# Reading an acidic helical face: a nanobody against a DUF4440 protein

An aspartate on a helix gives this site its character. It is an exposed negative charge, with greasy leucine and phenylalanine side chains nearby and more acidic residues around the edges. A binder here has to satisfy charge and bury hydrophobic surface at the same time.

The target is a DUF4440 domain-containing protein from Acinetobacter. The binder is a nanobody, a single antibody domain that makes most of its contacts through three loops, CDR1 to CDR3. All structures and binding outcomes described here are computed, not measured in a laboratory.

Target sequence: MNKELIEQFEQSRFQALLDQDYELFKHLCDPDLTYVHSSGKVDNLNQYFEKLQNNYYEYLKIDYKINKVQIFDELVLVYAHFNAELLIQKQPATLNNLILAVLKRNGDELKLLASQPTPIK

Starting nanobody: QVQLVESGGGLVQPGGSLRLSCVASGFTLSFSTMNWFRQAPGKEREFVAGVYFFDDYTYYADSVKGRFTVSRDDAKNTVYLQMNSLKPEDTGVYYCKRSDPRGFSSLWGQGTQVTVSS

Folding the sequences together gives this model.
């Protein structure tokens, strides 16, 4: 496991959102995903996937900068700055968050297990 | 130095088949997520099909599932799009795209025209 693979994985999951490749996005997630939104609402994988497919969230632009990575045998922790322009229920919105992403490892294979934002005011 | 070149487009009758090719040069295609997009006249470019770099997982737009197949030939550094049961709605310019995981702009080919008409 190296940092380049982690960067490629994170870019792939965000590019899937931008291109609306939601089947790929789902493939990149662990079945037990916990996705926390900056509103405090918590989605599991099926709930978030359904919202994406129904255009509840529509990502228009994403800037993602990895600040720190911690690599363990079964997990990778990614600390990043996330900036996005999107539509939420067809209304323009922006996000500016510090994010902890937890990736589950199977060798060099990665899946998103959890995402926890802290909004920057 | 780095480029993608599509070929294999043409005029075909409804129900026919075409195979598009996308040849990569200047980089190794098998380490990149590769997508096909298409653009009909007067419409926005839309996703068609793709293949993920890590495990070769393939994914498709709903409008082409069961009719189109994406594949990769590492020896030829080429991605293919096999298009079967073509419909007039499939008409457009088809583009090959490399997703750049390091934050560079996506790399696009020049496109190949597919026309489905009787």
């Amino acid at each position: 496991m190296n940092k380049e693979l982690i960067e490629q994985f994170e870019q792939s999951r965000f590019q899937a959102l931008l291109d609306q490749d939601y089947e790929l996005f789902k493939h990149l997630c662990d079945p037990d995903l916990t996705y926390v939104h900056s509103s405090g609402k918590v989605d599991n994988l099926n709930q978030y996937f359904e919202k994406l497919q129904n255009n509840y969230y529509e990502y228009l632009k994403i800037d993602y900068k990895i600040n720190k990575v911690q690599i363990f045998d079964e997990l990778v922790l990614v600390y990043a700055h996330f900036n996005a322009e999107l539509l939420i229920q067809k209304q323009p919105a922006t996000l500016n968050n510090l994010i902890l992403a937890v990736l589950k490892r199977n060798g060099d294979e990665l899946k998103l297990l959890a995402s926890q934002p802290t909004p920057i005011k | 130095q780095v480029q993608l070149v599509e070929s294999g487009g043409g005029l075909v009758q409804p129900g026919g088949s075409l195979r598009l090719s996308c040849v990569a040069s200047g980089f190794t295609l098998s380490f990149s997520t590769m997508n096909w997009f298409r653009q009909a006249p007067g419409k926005e470019r839309e996703f068609v099909a793709g293949v993920y770099f890590f495990d070769d997982y393939t994914y498709y737009a709903d409008s082409v599932k069961g009719r189109f197949t994406v594949s990769r030939d590492d020896a030829k550094n080429t991605v293919y799009l096999q298009m079967n049961s073509l419909k007039p709605e499939d008409t457009g310019v088809y583009y090959c795209k490399r997703s750049d995981p390091r934050g560079f702009s996506s790399l696009w080919g020049q496109g190949t025209q597919v026309t489905v008409s009787s």

Residues are numbered sequentially along each chain. The aspartate is target Asp19, and in the starting model binder Lys97 forms a salt bridge with it. Around it lie target Leu5, Gln8, Ser12 and Leu24, with Asp108 and Glu109 at one edge. Each variant below is compared with the running best, which at first is the starting nanobody.

## 1. p.Phe53His/p.Asp55Leu

This CDR2 variant is predicted to destabilize the complex strongly, so the running best stays as it is. Before the edits, binder Phe53 packs against target Leu5 and Gln8, while Asp55 hydrogen-bonds to target His27 but sits near the like-charged Glu109. The variant has no reliable modelled pose, so its new contacts can't be read. Leucine's side chain cannot replace the hydrogen bond to His27, which may contribute, but the two edits are not separated.

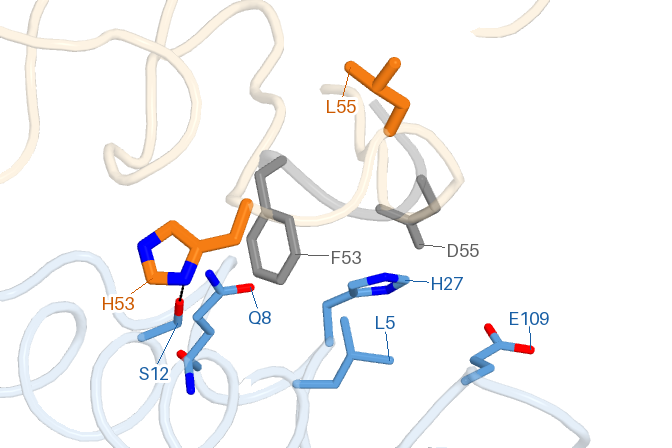
Binder edits p.Phe53His and p.Asp55Leu, with old side chains in gray, new ones in orange and target residues including Leu5, Gln8, His27 and Glu109 in blue. Here and below, any dashes link polar atoms that lie close in one sampled model; the description keeps to bonds found in a majority of the models.

## 2. p.Ser30Arg/p.Phe53Leu

Predicted binding is improved, and both edits are carried forward. Ser30, in CDR1, has no steady target contact; Arg30 packs against target Leu5 and forms a salt bridge with Asp108. In CDR2, Leu53 loses the packing that Phe53 had on Leu5 and Gln8. Neighbouring binder Phe31 now covers Leu5, Gln8 and Phe9, although Tyr52 gives up its contact with Ser12. A positive charge facing an acidic edge is a plausible source of the gain, but the pair was tested only together.

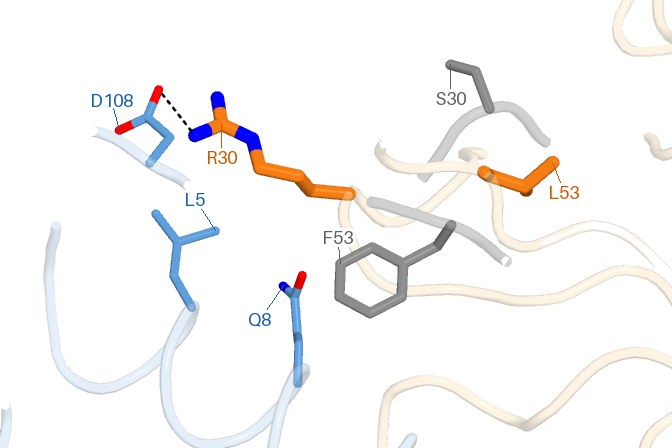
Binder edits p.Ser30Arg and p.Phe53Leu near target Leu5, Gln8 and Asp108.

## 3. p.Lys97His/p.Arg102Gln

The predicted effect is strongly negative, and neither CDR3 edit is kept. Lys97 holds the salt bridge to target Asp19, whereas Arg102 only grazes Gln11. No dependable pose emerges for the variant. Histidine carries a full positive charge less readily than lysine, so a weakened pairing with Asp19 is a reasonable inference, though the change at 102 may also matter.

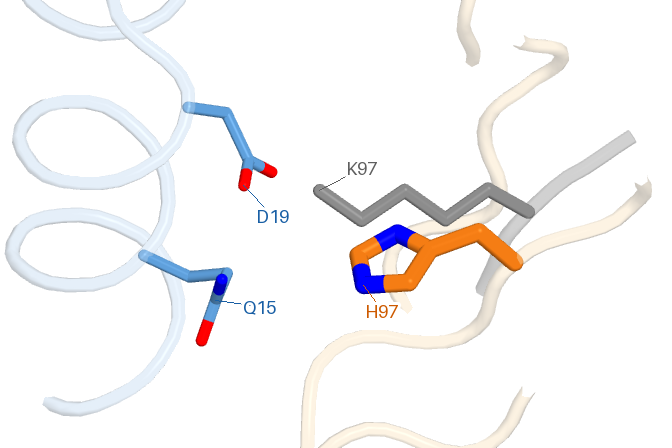
Binder edit p.Lys97His beside target Gln15 and Asp19.

## 4. p.Leu53Trp

Tested alone, this edit ranks lower than the running best, so Leu53 stays. The new tryptophan is hardly idle: it packs against target Leu5 and Gln8 and hydrogen-bonds to Ser12, and the backbone of binder Phe31 gains a hydrogen bond to Gln8. But Arg30 loses both its packing on Leu5 and its salt bridge with Asp108, and Phe31 no longer packs on Leu5. The likely lesson is that the contacts lost nearby cost more than the new ones return.

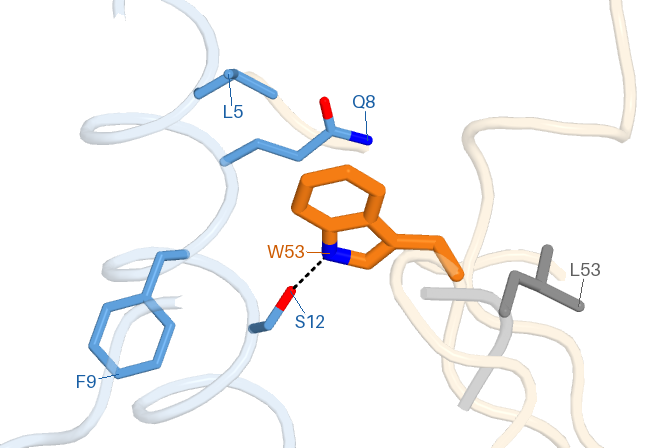
Binder edit p.Leu53Trp among target Leu5, Gln8, Phe9 and Ser12.

## 5. p.Lys97Gln

This single CDR3 edit is predicted to bind much more weakly, and Lys97 is retained. The lysine's salt bridge with target Asp19 is the contact at stake, and the model offers no trustworthy replacement for it. Glutamine is polar but uncharged, so it cannot form a salt bridge. With nothing else altered, the predicted loss belongs to this position.

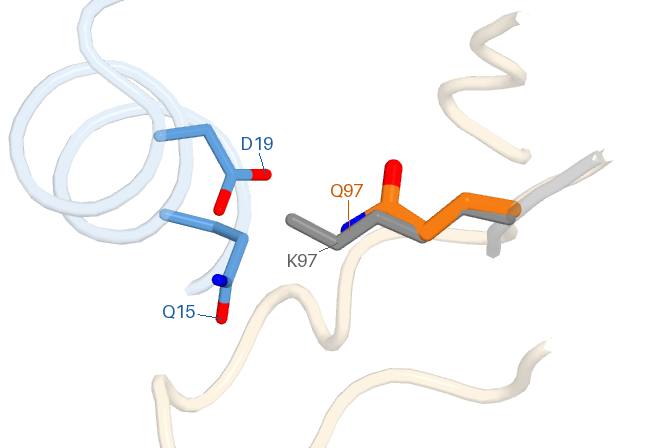
Binder edit p.Lys97Gln facing target Gln15 and Asp19.

## 6. p.Phe54Trp/p.Pro101Ile

Compared with the running best, this variant ranks far lower in predicted binding, and both edits are dropped. Phe54, in CDR2, packs against target Asp108 and Glu109; Pro101, in CDR3, has only a marginal contact with Gln11. The variant's pose is too uncertain to interpret. Tryptophan is also aromatic but bulkier, so poor fit at position 54 is possible, yet the shared test cannot assign the loss.

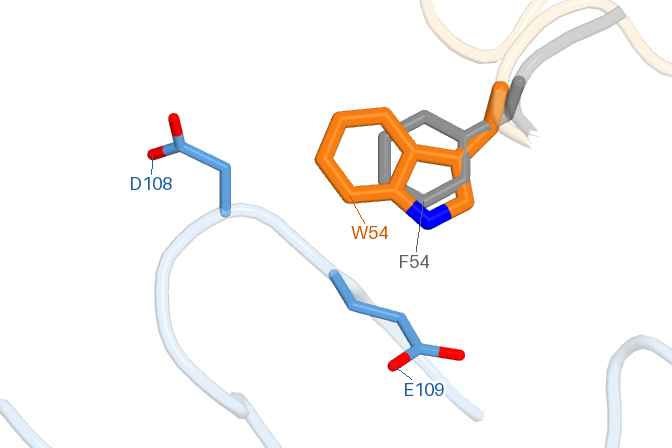
Binder edit p.Phe54Trp next to target Asp108 and Glu109.

## 7. p.Pro101Arg/p.Phe104Val

Predicted binding is essentially unchanged, and the running best stands. In CDR3, Arg101 gains a salt bridge with target Glu4, while Val104 loses the packing that Phe104 had on Gln11, Phe14 and Tyr64. The backbone of binder Arg30 also picks up a hydrogen bond to Gln8. One reading is that the new charge pairing offsets the lost aromatic packing, leaving little net effect.

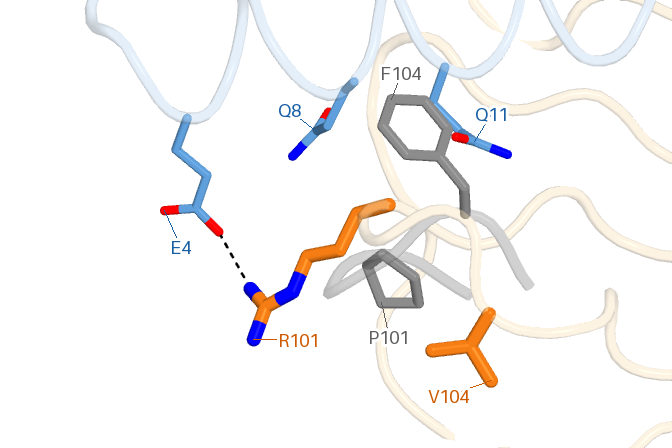
Binder edits p.Pro101Arg and p.Phe104Val, with target Glu4, Gln8 and Gln11.

## 8. p.Tyr57Arg/p.Gly103Glu

This variant is predicted to destabilize the complex by a wide margin, so neither edit advances. Tyr57, in CDR2, packs against target Leu24 and His27. Gly103, in CDR3, comes only loosely near Gln11. What replaces those contacts is unclear, because the modelled pose is not convincing. Arginine lacks tyrosine's aromatic ring, and adding a negative charge at 103 near an acidic target could also hurt; the test doesn't separate these possibilities.

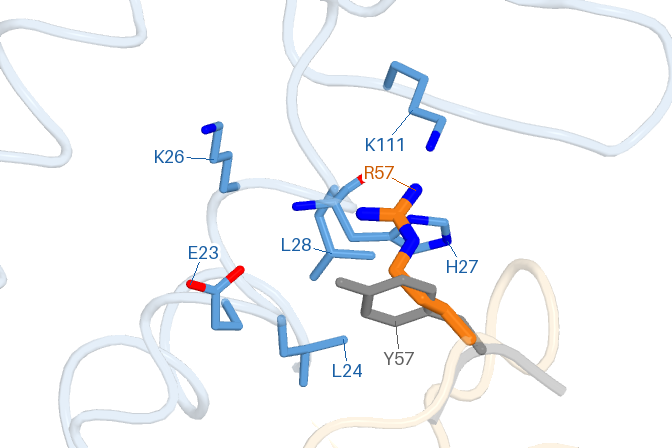
Binder edit p.Tyr57Arg near target Leu24, His27 and neighbouring residues.

## 9. p.Thr33Ile/p.Leu53Trp

The pair is predicted to stabilize the complex, and both edits join the running best. Thr33, in CDR1, has only a faint contact with target Leu24, whereas Ile33 packs against Ser12 and Leu24. Trp53 again packs on Leu5 and Gln8 and hydrogen-bonds to Ser12.

The binder's pose shifts. Phe31 gains packing on Glu4, and Ser99 gains a hydrogen bond to Asp19, while the Arg30 contacts with Leu5 and Asp108 disappear, as does Phe31's packing on Leu5. Since Trp53 alone ranks lower, Ile33 appears to make the difference in its presence, plausibly by adding hydrophobic contact.

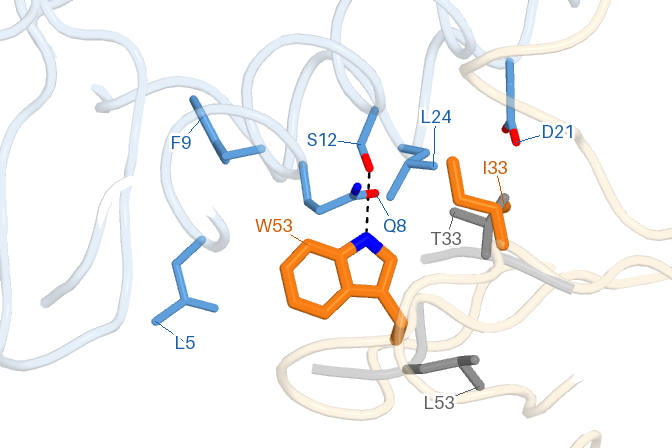
Binder edits p.Thr33Ile and p.Leu53Trp around target Leu5, Gln8, Ser12 and Leu24.

## 10. p.Tyr57Asn/p.Tyr59Phe

Predicted binding is sharply reduced, and both CDR2 tyrosines remain. Tyr57 packs on target Leu24 and His27; Tyr59 packs on Asp21 and Leu24 and hydrogen-bonds to Asp21. The variant cannot be positioned with confidence. Asparagine removes an aromatic ring, and phenylalanine removes the hydroxyl group that can hydrogen-bond, so either change could contribute.

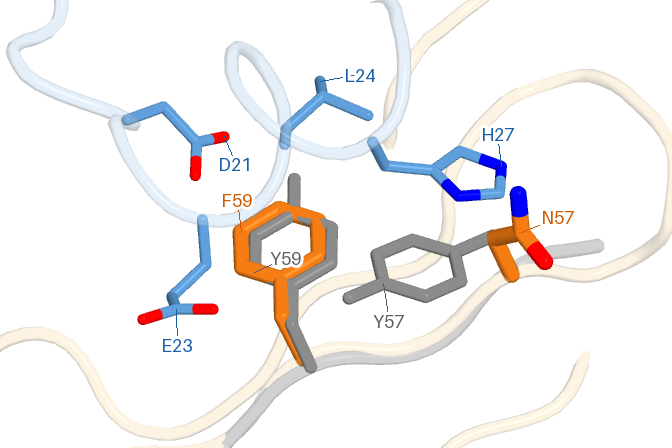
Binder edits p.Tyr57Asn and p.Tyr59Phe near target Asp21, Glu23, Leu24 and His27.

## 11. p.Ser106Thr

This small CDR3 edit has a positive predicted effect and is carried forward. Ser106 has no steady target contact, and Thr106 merely brushes Gln15 and Asp19. Elsewhere, binder Pro101 now packs on Ser12 and Gln15, and Arg102 on Gln8. Threonine keeps the hydroxyl and adds a methyl group; the benefit may come mostly through the neighbouring loop contacts, since its own are so slight.

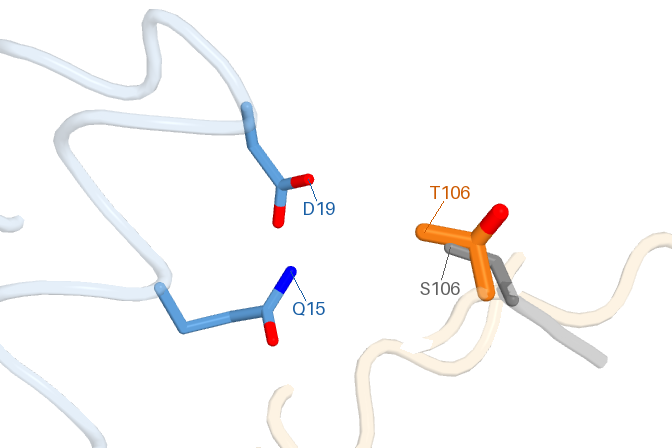
Binder edit p.Ser106Thr beside target Gln15 and Asp19.

## 12. p.Phe54Leu/p.Lys97Gln

The variant is predicted to bind far more weakly than the running best, which is left intact. Phe54 packs against target Asp108 and Glu109, and Lys97 forms the salt bridge with Asp19. No clear pose shows what follows their replacement. Losing the lysine's charge is a likely contributor, given the earlier single edit, but any separate effect of Leu54 remains hidden.

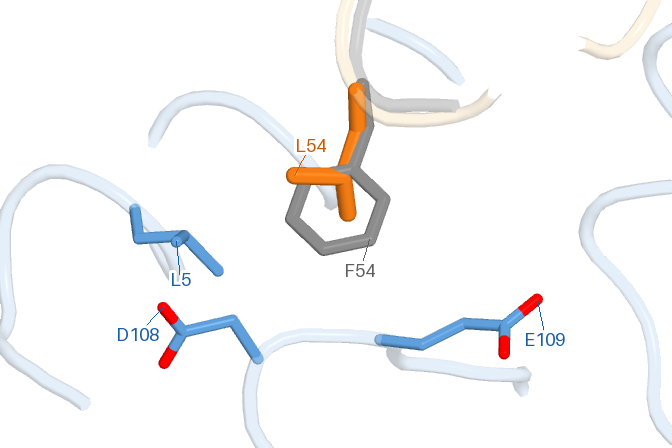
Binder edit p.Phe54Leu near target Leu5, Asp108 and Glu109.

## 13. p.Tyr52Arg/p.Thr106Asn

This combination ranks much lower in predicted binding, and neither edit is adopted. Tyr52, in CDR2, packs across target Ser12, Leu24 and Leu28; Thr106 has only its faint contact with Gln15 and Asp19. The replacement contacts cannot be modelled securely. A charged arginine is a poor match for a largely leucine-lined patch, which may explain part of the loss, though Asn106 could add to it.

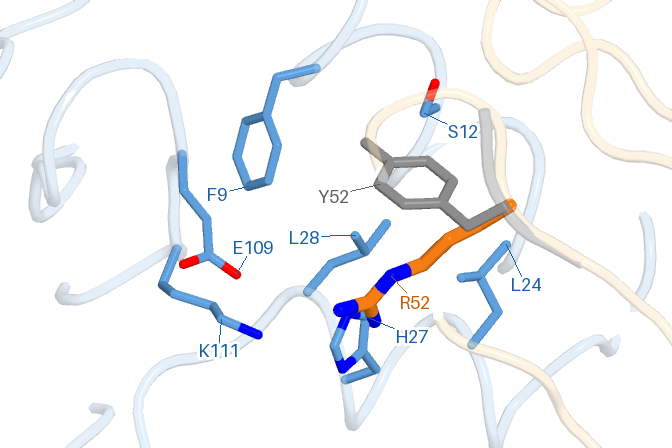
Binder edit p.Tyr52Arg around target Ser12, Leu24, Leu28 and nearby residues.

## 14. p.Asp55Glu/p.Gly103Asp

Predicted binding is improved, and both edits enter the running best. Asp55, in CDR2, hydrogen-bonds to target His27 but lies close to like-charged Glu109; Glu55 has no steady contact with either. In CDR3, position 103 touches nothing steadily before or after. The backbone of Pro101 gains a hydrogen bond to Gln11, while Pro101 loses packing on Gln15, Arg102 on Gln8 and Tyr59 on Glu23. Relief from the charge clash may help, but the contacts don't fully explain the gain.

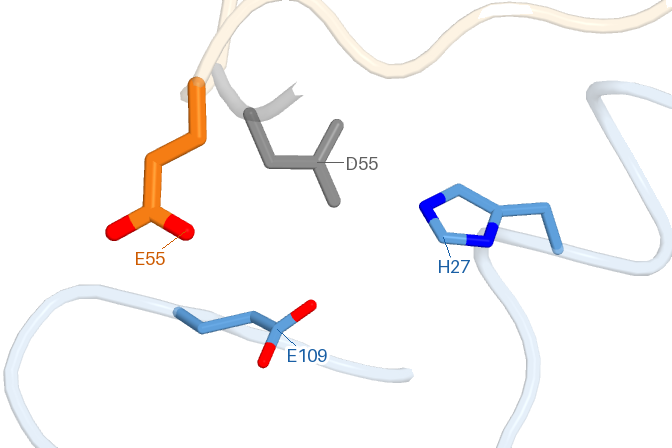
Binder edit p.Asp55Glu near target His27 and Glu109.

## 15. p.Phe54Lys/p.Ser99Phe

The predicted effect is severely negative, so both original residues stay. Phe54 packs on target Asp108 and Glu109, while Ser99, in CDR3, packs on Gln15 and hydrogen-bonds to Asp19. The variant yields no pose firm enough to read. Lysine might seem suited to two acidic residues, yet opposite charge doesn't rescue this variant. Phenylalanine's side chain cannot supply the serine's hydrogen bond, one possible reason for the loss.

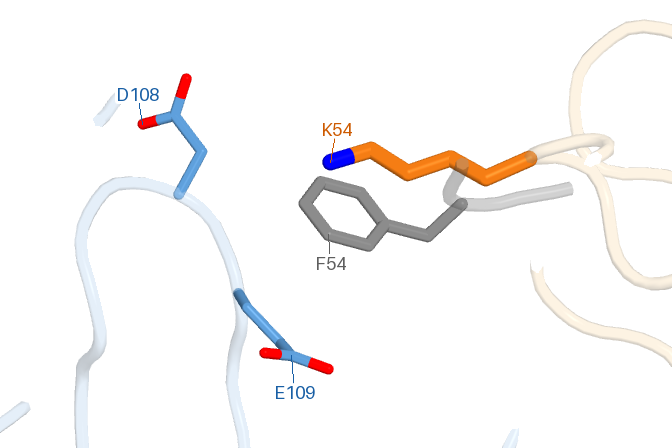
Binder edit p.Phe54Lys facing target Asp108 and Glu109.

## 16. p.Ile33Tyr/p.Phe54Gln

This variant ranks lower than the running best in predicted binding, and neither edit is kept. Ile33 packs on target Ser12, Gln15 and Leu24. Tyr33 keeps the last two, loses Ser12, and adds hydrogen bonds to Asp19 and to the backbone of Gln15 and Ala16. Gln54 hydrogen-bonds to the backbone of Asp108 and still packs on Glu109, but no longer on Asp108.

Tyr59 regains packing on Glu23, while Glu55 moves close to like-charged Glu109. That repulsion may offset some of the added polar contacts.

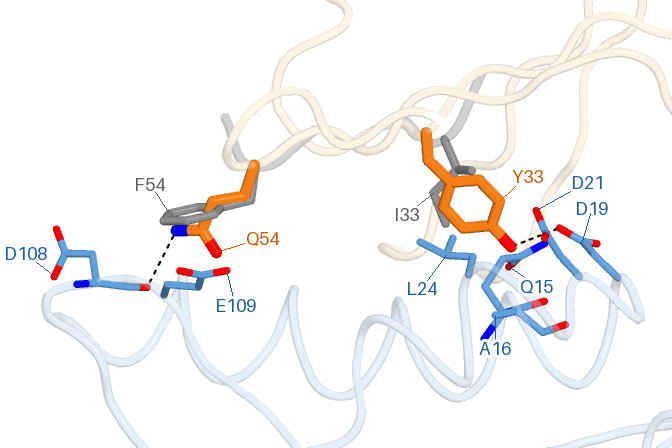
Binder edits p.Ile33Tyr and p.Phe54Gln near target Gln15, Asp19, Leu24, Asp108 and Glu109.

## The best design

The overall best is the running best from variant 14. It carries p.Ser30Arg/p.Thr33Ile/p.Phe53Trp/p.Asp55Glu/p.Gly103Asp/p.Ser106Thr, and is predicted to bind far more tightly than the starting nanobody.

Final nanobody: QVQLVESGGGLVQPGGSLRLSCVASGFTLRFSIMNWFRQAPGKEREFVAGVYWFEDYTYYADSVKGRFTVSRDDAKNTVYLQMNSLKPEDTGVYYCKRSDPRDFSTLWGQGTQVTVSS

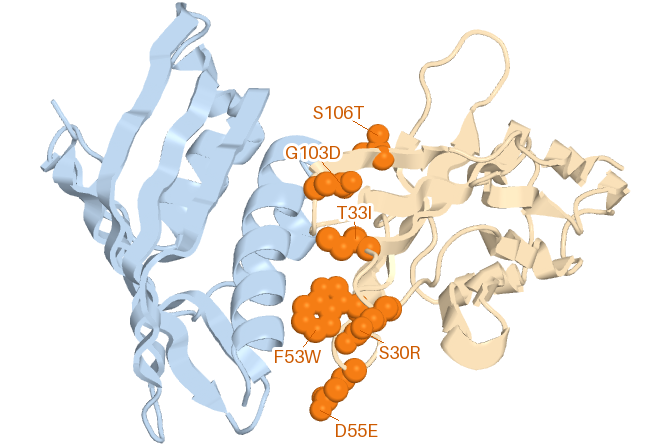
The whole final complex, with the target in pale blue, the binder in pale orange and the side chains that differ from the start as orange spheres.

## What this target wants from a binder

The predictions favor a positive charge opposite target Asp19. Lys97 is the clearest case: glutamine there is strongly unfavorable even as a single edit. A hydrogen-bonding serine at 99 also reaches Asp19, though its importance isn't isolated. Arg30 suits the acidic surroundings, pairing with Asp108 when first introduced and with Glu4 in the final model.

Over the hydrophobic surface, the predictions favor keeping Tyr52 and Tyr57 aromatic, and Tyr59 both aromatic and able to hydrogen-bond, although each was changed only alongside another edit. Ile33 supplies compact hydrophobic packing on Ser12, Gln15 and Leu24. Trp53 is favored with Ile33 but not with Thr33, so these positions are best designed together.

Phe54 deserves caution: tryptophan, leucine, lysine and glutamine all appear in lower-ranked variants, always with a second edit. In CDR3, Thr106 is a modest change with a predicted benefit, while Phe104 offers broad packing whose loss may be offset by a new salt bridge from position 101.

What to avoid, on these predictions, is giving up the charge at Lys97, trading the CDR2 aromatics for charged or small polar side chains, or judging an edit only by the contacts it gains. Acidic binder residues near Glu109 also merit care, although Glu55, in combination with Asp103, is favored over Asp55 with Gly103.